Biochemist: The target is an RCK C-terminal domain-containing protein from an Actinomycetes bacterium, possibly just one domain of it: MAVTLLSPTAGGILEDLIDPSKGLEVVERPVRDDEIGTAPTALTEHGNLVLSIKRDGLNHRFDSLDITLLERGDTLVVIRHRPEGTS

The starting antibody Fv, numbered sequentially along each chain, is: VH: EVQLVESGGGLVQPGGSLRLSCAASGFTVSSTYMHWVRQAPGKGLEWVSAIGKTDRATYYADSVKGRFTISRDNSKNTLYLQMNSLRAEDTAVYYCARNMPSEYYPRYALDVWGQGTLVTVSS VL: DIQMTQSPSSLSASVGDRVTITCQASQDILLLLNWYQQKPGKAPKLLIYDASTLHTGVPSRFSGSGSGTDFTFTISSLQPEDIATYYCQQGARLPWTFGQGTKVEIK

This is the structural model for those sequences.
Amino acid sequence: MAVTLLSPTAGGILEDLIDPSKGLEVVERPVRDDEIGTAPTALTEHGNLVLSIKRDGLNHRFDSLDITLLERGDTLVVIRHRPEGTS
Amino acid sequence: EVQLVESGGGLVQPGGSLRLSCAASGFTVSSTYMHWVRQAPGKGLEWVSAIGKTDRATYYADSVKGRFTISRDNSKNTLYLQMNSLRAEDTAVYYCARNMPSEYYPRYALDVWGQGTLVTVSS
Amino acid sequence: DIQMTQSPSSLSASVGDRVTITCQASQDILLLLNWYQQKPGKAPKLLIYDASTLHTGVPSRFSGSGSGTDFTFTISSLQPEDIATYYCQQGARLPWTFGQGTKVEIK
């Protein structure tokens, strides 16, 4: 609610993210082989917005200086549309 | 003062091997991604390989995969490129280059380059 | 792999001229494009990163713009020391790829 008062637009986006009826989900998944060597911010195709990367048991924000490029064994936390047929 | 100095280039026959070295000073070689980039005589730049902050994170161009191995020795602050099964098309000046460090966000540019070392693969 | 197409392959201009070089990526690379200068017999030197940010110590006559797939590099007033080959490079995904280069000469 405090975010809505400071920025109504930012507040609306946050409410959509947490509202299951809006068709978004936050999911934890392993990095795909074709994503290895990619800058996390460049991984926007197919509707995946990377929030964080888990590496060696530690969570890192997507722009962390400790992550530079996606590596084999990484686990991603992404925002995406709910997959088809999840009803 | 940040510097990279390559060495180990030379003339080698096809099928031979060389190990290139890249001595770093003014920064710690494991503090950022490090890269090898090559340039055939009269040609453009070609990315060859990268190593991340840990030795497990290694990457190779398809043209060298299986033949070249990137590594580093943190006690000597030195990056290496082991080149095996060399071919004529591997003839190039080989540069080591530093992935640009930044205070806040990762960068994806090469801000410091060595002078290069020439590898000639010829019968 | 992301291909980088650079244009022109060479150009000749007079001291003081405005020089423009373009670079096109085969897919969206956001702002993750860099420009390098390579003088004969020397290693490349970073001029511009993230499409438009001047690297430390680079003269202000150099500039860059663009995003997505289309990028432009400009020398506002060509100087004799700017004789070099210029390369763009995408940093979005390994293998990092360079344009073919643009050789800039003085008339």
């Amino acid at each position: 609610m405090a975010v809505t008062l400071l920025s109504p637009t930012a507040g609306g986006i946050l409410e959509d993210l947490i509202d299951p009826s809006k068709g978004l989900e936050v999911v934890e998944r392993p990095v795909r082989d074709d994503e290895i060597g990619t800058a996390p911010t460049a991984l926007t195709e197919h509707g995946n917005l990377v929030l964080s990367i888990k590496r060696d048991g530690l969570n890192h924000r997507f722009d962390s200086l400790d992550i530079t490029l996606l590596e084999r064994g990484d686990t991603l936390v992404v925002i995406r549309h709910r997959p088809e047929g999840t009803s | 003062e940040v510097q990279l100095v390559e060495s180990g280039g030379g003339l080698v026959q096809p099928g031979g091997s060389l190990r290139l070295s890249c001595a770093a000073s003014g920064f710690t070689v494991s503090s950022t991604y490090m890269h090898w980039v090559r340039q055939a005589p009269g040609k453009g730049l070609e990315w060859v390989s990268a190593i991340g902050k840990t030795d497990r994170a290694t990457y190779y161009a398809d043209s060298v995969k299986g033949r070249f191995t990137i590594s580093r020795d943190n006690s000597k602050n030195t990056l290496y490129l082991q080149m095996n099964s060399l071919r004529a098309e591997d003839t190039a000046v080989y540069y080591c280059a530093r992935n640009m460090p930044s205070e806040y966000y990762p960068r994806y540019a090469l801000d410091v380059w060595g002078q290069g070392t020439l590898v000639t693969v010829s019968s | 792999d992301i291909q980088m197409t650079q244009s022109p392959s060479s150009l000749s201009a007079s001291v003081g001229d405005r020089v423009t070089i373009t670079c096109q990526a085969s897919q969206d690379i956001l702002l993750l494009l860099n420009w390098y200068q390579q003088k004969p017999g020397k290693a490349p030197k970073l001029l511009i990163y993230d499409a438009s940010t001047l690297h430390t110590g680079v003269p202000s006559r150099f500039s860059g713009s663009g995003s997505g797939t289309d990028f432009t590099f400009t020398i506002s007033s060509l100087q004799p020391e700017d004789i070099a080959t210029y390369y763009c490079q995408q940093g979005a995904r390994l293998p990092w790829t360079f344009g073919q280069g643009t050789k800039v000469e003085i008339k």

Structural biologist: Every structure and binding outcome here is computed, not measured.

Biochemist: With H: and L: marking the antibody's heavy and light chains, the first step combines H:K53->I and H:Y59->L in CDR-H2. The lysine hydrogen-bonds to the target's L65 backbone, while the tyrosine lies against its I36 and G37 and bonds to its L70 backbone. Would these replacements tighten or loosen the grip?

Structural biologist: Loosen it, by prediction, so the starting design remains the current lead. H:I53 makes no lasting contact, H:L59 keeps only I36, and H:Y33 loses its bond to the target's L69 backbone. Either replacement could be responsible.

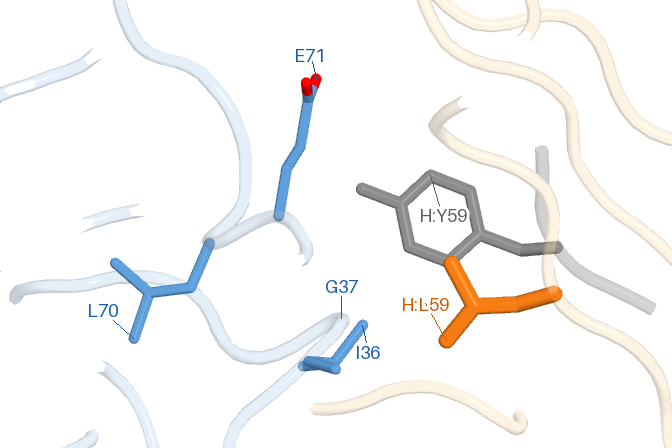
H:Y59->L near target I36, G37, L70 and E71, with the old side chain gray, the new one orange and target residues blue. Each close-up shows one of several predicted models, with close polar atoms joined by dashes; the text goes by what most predictions agree on, which may be fewer bonds.

Biochemist: H:Y104, in CDR-H3, grazes the target's D63 and L65, and L:R93, in CDR-L3, rests on its T38. What's the verdict on H:Y104->H with L:R93->K?

Structural biologist: Favourable: predicted binding improves, and both enter the current lead. The histidine stays peripheral, while the lysine keeps T38 and adds a hydrogen bond to the D34 backbone. That bond may help, though neither replacement is tested alone.

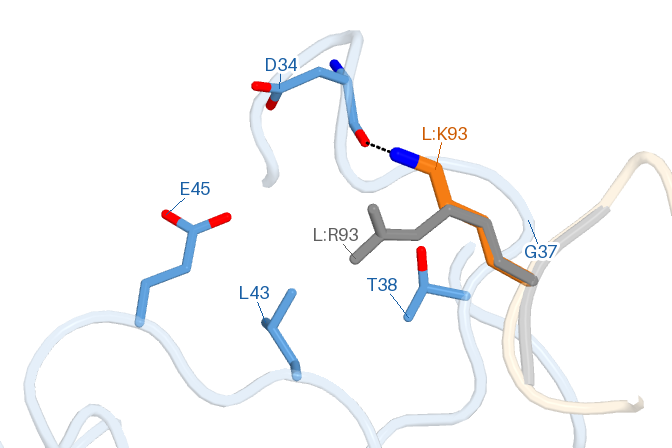
L:R93->K with target D34, G37, T38, L43 and E45.

Biochemist: H:Y59 still touches target I36 and G37 and bonds to L70. How would you describe the impact of H:Y59->F?

Structural biologist: Positive, the model suggests, and it joins the current lead. The ring keeps I36 and G37, although the L70 bond goes and H:P106 loses touch with target L65. Perhaps the hydroxyl's bond never repays the cost of shedding its water.

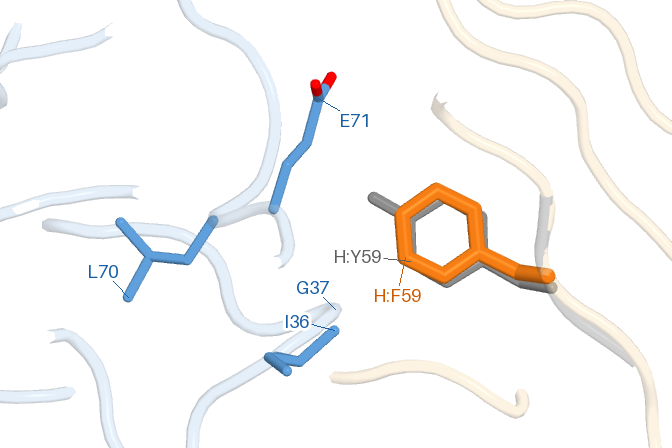
H:Y59->F with target I36, G37, L70 and E71.

Biochemist: H:Y33, in CDR-H1, covers target T68 and L69 and hydrogen-bonds to the L69 backbone and E71. L:G91, in CDR-L3, just brushes target A39. Tighter or looser binding after H:Y33->G and L:G91->Y?

Structural biologist: Far looser, as modelled, and the pair is dropped. The antibody can't be placed reliably, so its contacts are unknown. Removing one ring may leave a cavity, while adding another may crowd the light-chain loop.

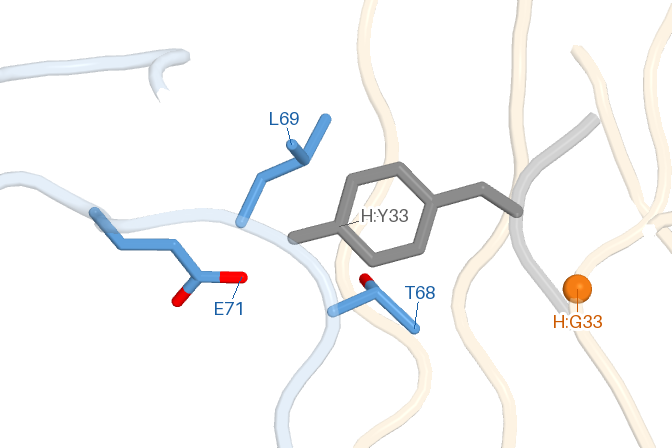
H:Y33->G with target T68, L69 and E71.

Biochemist: L:D28, in CDR-L1, skims the target's helical E45. Is the interaction likely to be reinforced by L:D28->N?

Structural biologist: No, it's predicted to stay much as is, so the aspartate remains. Asparagine settles against E45, but removing a negative charge beside that glutamate apparently isn't enough.

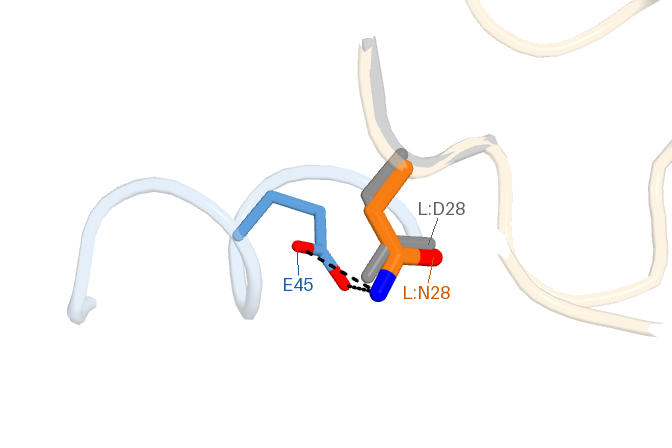
L:D28->N with target E45.

Biochemist: H:Y108, in CDR-H3, contacts target A39, T68 and L69 and bonds to the T68 backbone. Would H:Y108->H tighten or loosen the grip?

Structural biologist: Neither, by prediction, and the tyrosine stays. Histidine loses L69 but keeps the rest, while H:P106 gains target I67. A smaller ring that can donate a hydrogen bond seems sufficient.

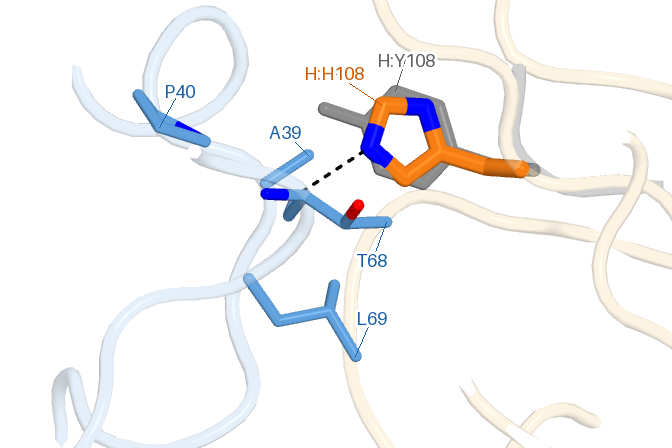
H:Y108->H with target A39, P40, T68 and L69.

Biochemist: H:K53 bonds to the target's L65 backbone, and H:F59 lies on its I36 and G37. What's the verdict on H:K53->S with H:F59->Y?

Structural biologist: Unfavourable, with weaker predicted binding, so neither is kept. Tyrosine regains the L70 bond, serine holds no steady contact, and H:P106 loses target D63. Restoring tyrosine undoes an earlier gain, so serine can't be singled out.

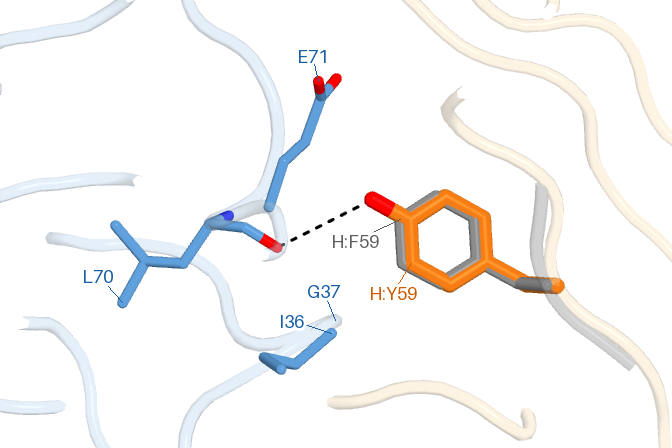
H:F59->Y with target I36, G37, L70 and E71.

Biochemist: How would you describe the impact of H:K53->R alone, at that same L65 backbone contact?

Structural biologist: Negligible, the model suggests, and lysine stays. Arginine preserves the bond and adds a salt bridge to target D66. Water may compete well enough with that bridge to cancel its benefit.

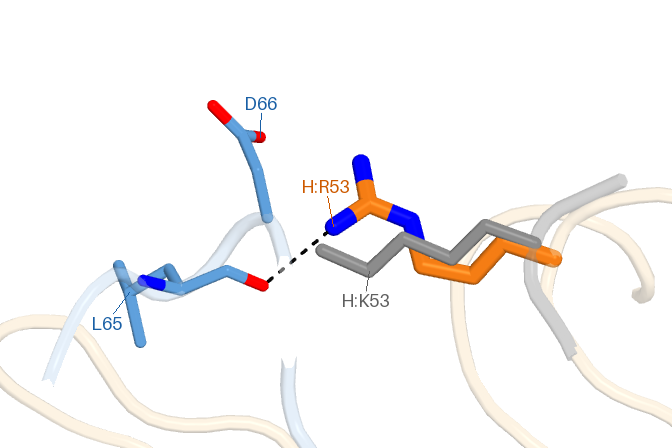
H:K53->R with target L65 and D66.

Biochemist: L:G91 brushes target A39. L:L94, in the same loop, touches target G37 and L69 and forms a backbone-to-backbone hydrogen bond with G37. Tighter or looser after L:G91->A and L:L94->P?

Structural biologist: Much looser, as computed, with no trustworthy placement, and both are discarded. Proline lacks an amide hydrogen and restricts the backbone, so it could disrupt the G37 pairing. Alanine may also distort the loop.

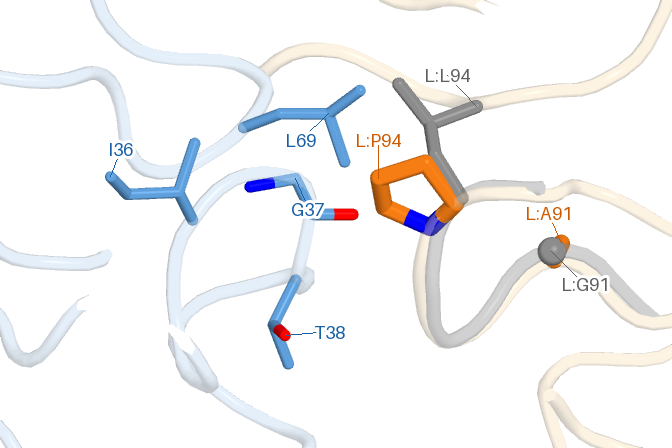
L:L94->P and L:G91->A, laid onto the earlier design's pose, with target I36, G37, T38 and L69.

Biochemist: H:Y33 covers target T68 and L69 and bonds to L69 and E71, while L:D28 skims its E45. Is the interaction likely to be reinforced by H:Y33->M with L:D28->S?

Structural biologist: No, predicted binding holds about level, and the current lead stands. Methionine covers T68 and L69 without either bond. Serine touches and hydrogen-bonds to E45, which L:L30 now also contacts. Either the hydrophobic cover is what matters at H:33, or gains and losses cancel.

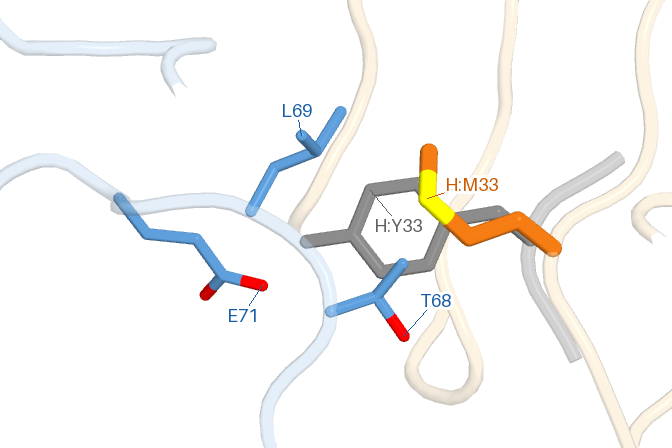
H:Y33->M with target T68, L69 and E71.

Biochemist: H:R107, in CDR-H3, hardly reaches target T68, and L:D28 hardly reaches E45. Would H:R107->T with L:D28->P tighten or loosen the grip?

Structural biologist: Tighten it, by prediction, and both join the current lead. Threonine stays marginal, proline and L:L30 lean on E45, and H:P106 loses target D63. Earlier E45 contacts brought no net gain, so proline may instead stiffen its loop, or threonine may help in ways the contacts don't show.

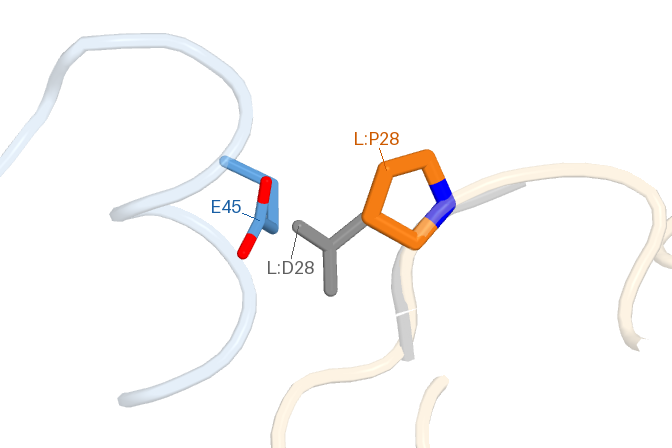
L:D28->P with target E45.

Biochemist: H:E103 and H:Y105, in CDR-H3, both graze target L65. What's the verdict on H:E103->I with H:Y105->W?

Structural biologist: Neutral. Predicted binding is essentially unchanged, and neither is adopted. Both still only graze L65, so the extra hydrophobic surface probably goes unburied. H:K53 loses its L65 bond without evident cost.

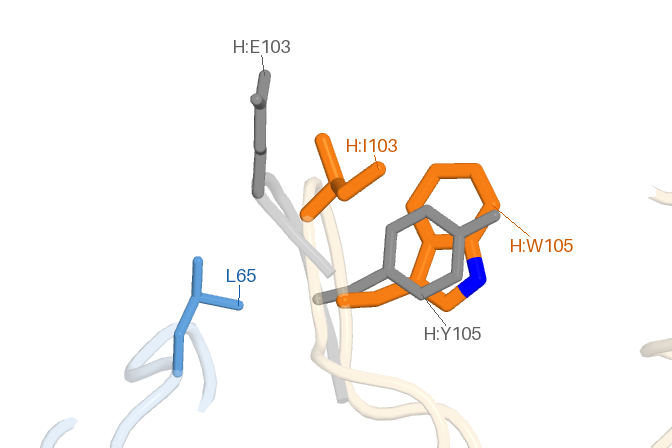
H:Y105->W and H:E103->I with target L65.

Biochemist: H:T32, in CDR-H1, has no lasting contact with the target. How would you describe the impact of H:T32->G?

Structural biologist: Negligible, as modelled, so threonine stays. Glycine makes no steady contact either. H:Y33 loses its L69 bond, H:K53 trades its L65 bond for a D66 salt bridge, and H:P106 regains D63. These shifts may balance out.

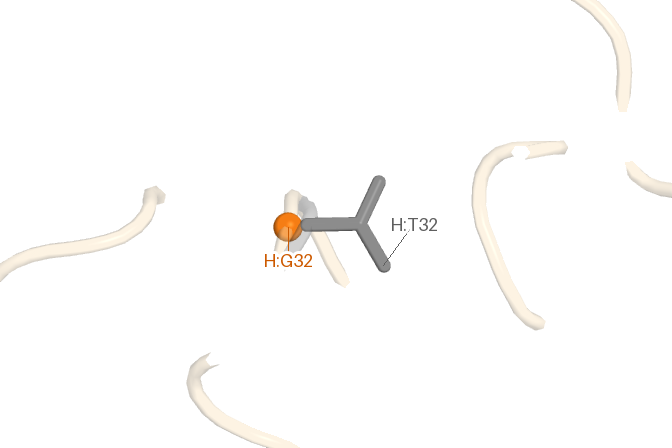
H:T32->G, with no target residue close enough to draw.

Biochemist: Tighter or looser after H:E103->I alone, where the glutamate grazes target L65?

Structural biologist: Neither, in the prediction, and it isn't kept. Isoleucine touches L65 just as faintly, so the position seems too peripheral for this change to matter.

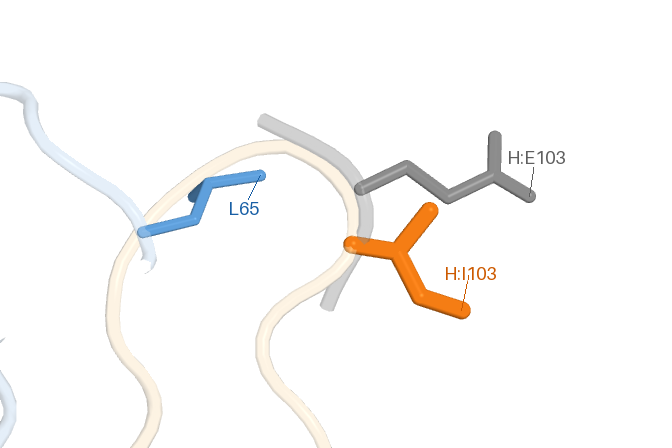
H:E103->I with target L65.

Biochemist: H:N99, in CDR-H3, brushes target T68, while L:L94 pairs with the G37 backbone and touches G37 and L69. Is the interaction likely to be reinforced by H:N99->L with L:L94->S?

Structural biologist: No, it's predicted to be undermined, and both are dropped. The new leucine nestles against T68, and serine retains both G37 contacts but loses L69. That lost hydrophobic contact is a plausible cause, though burying leucine in place of asparagine could also cost something.

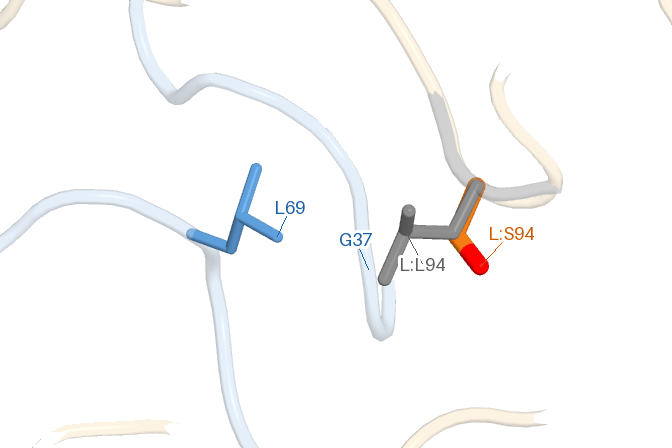
L:L94->S with target G37 and L69.

Biochemist: Would L:G91->Y alone, where glycine brushes target A39, tighten or loosen the grip?

Structural biologist: Loosen it, by prediction, so glycine stays. Tyrosine presses on A39 and L:L32 gains target A42, so added contact is evidently no guarantee. The ring may strain the loop. The larger fall alongside H:Y33->G suggests that replacement did harm too, although the current lead has since changed.

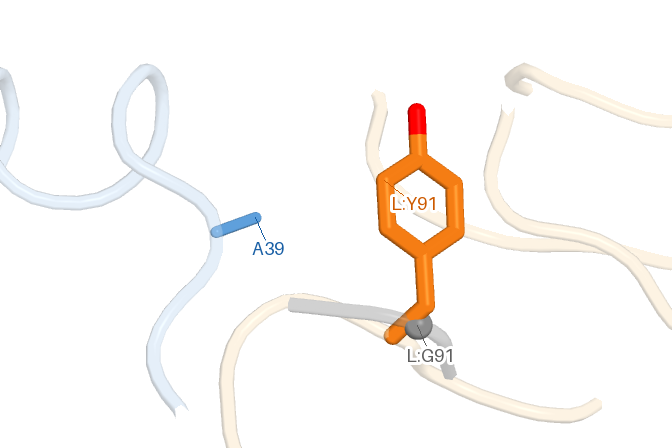
L:G91->Y with target A39.

Biochemist: Which design is best overall?

Structural biologist: The one carrying H:Y59->F, H:Y104->H, H:R107->T, L:D28->P and L:R93->K. It has a confidently modelled interface and far better predicted binding than the start: VH: EVQLVESGGGLVQPGGSLRLSCAASGFTVSSTYMHWVRQAPGKGLEWVSAIGKTDRATFYADSVKGRFTISRDNSKNTLYLQMNSLRAEDTAVYYCARNMPSEHYPTYALDVWGQGTLVTVSS VL: DIQMTQSPSSLSASVGDRVTITCQASQPILLLLNWYQQKPGKAPKLLIYDASTLHTGVPSRFSGSGSGTDFTFTISSLQPEDIATYYCQQGAKLPWTFGQGTKVEIK

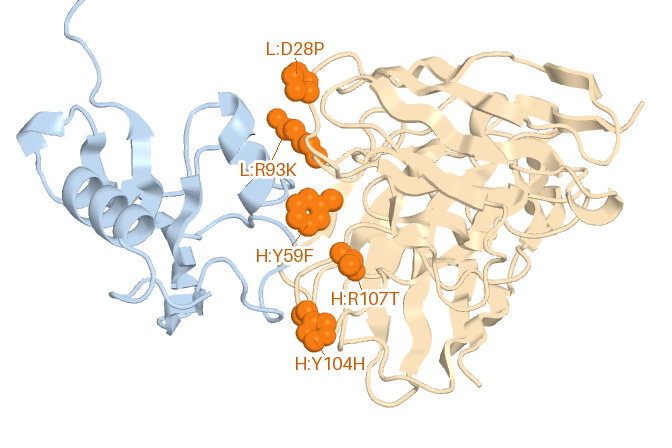
The whole final complex, target pale blue and binder pale orange, with side chains that differ from the start as orange spheres.

Biochemist: What does this target want from a binder?

Structural biologist: The predictions favour gripping two target loops, I36 to A39 and the stretch around T68 and L69. On the first, H:F59 supplies a nonpolar ring, while L:A92 and L:L94 pair with the backbone of A39 and G37. Glycine looks preferable at L:91, and leucine at L:94, where it also reaches L69. The second loop appears to need bulky cover from H:33 and a hydrogen-bonding ring at H:108, tyrosine or histidine.

Around the edges, lysine or arginine suits H:53, and H:R56 forms a salt bridge with target D56, though that position is never varied. L:K93 by the target's D34 and L:P28 by its E45 each belong to a favoured pair of replacements.

The predictions argue against tyrosine at L:91 and, less certainly because they come in pairs, against glycine at H:33, proline or serine at L:94, and isoleucine or serine at H:53. An extra salt bridge or more hydrophobic surface at the rim brings no clear predicted gain.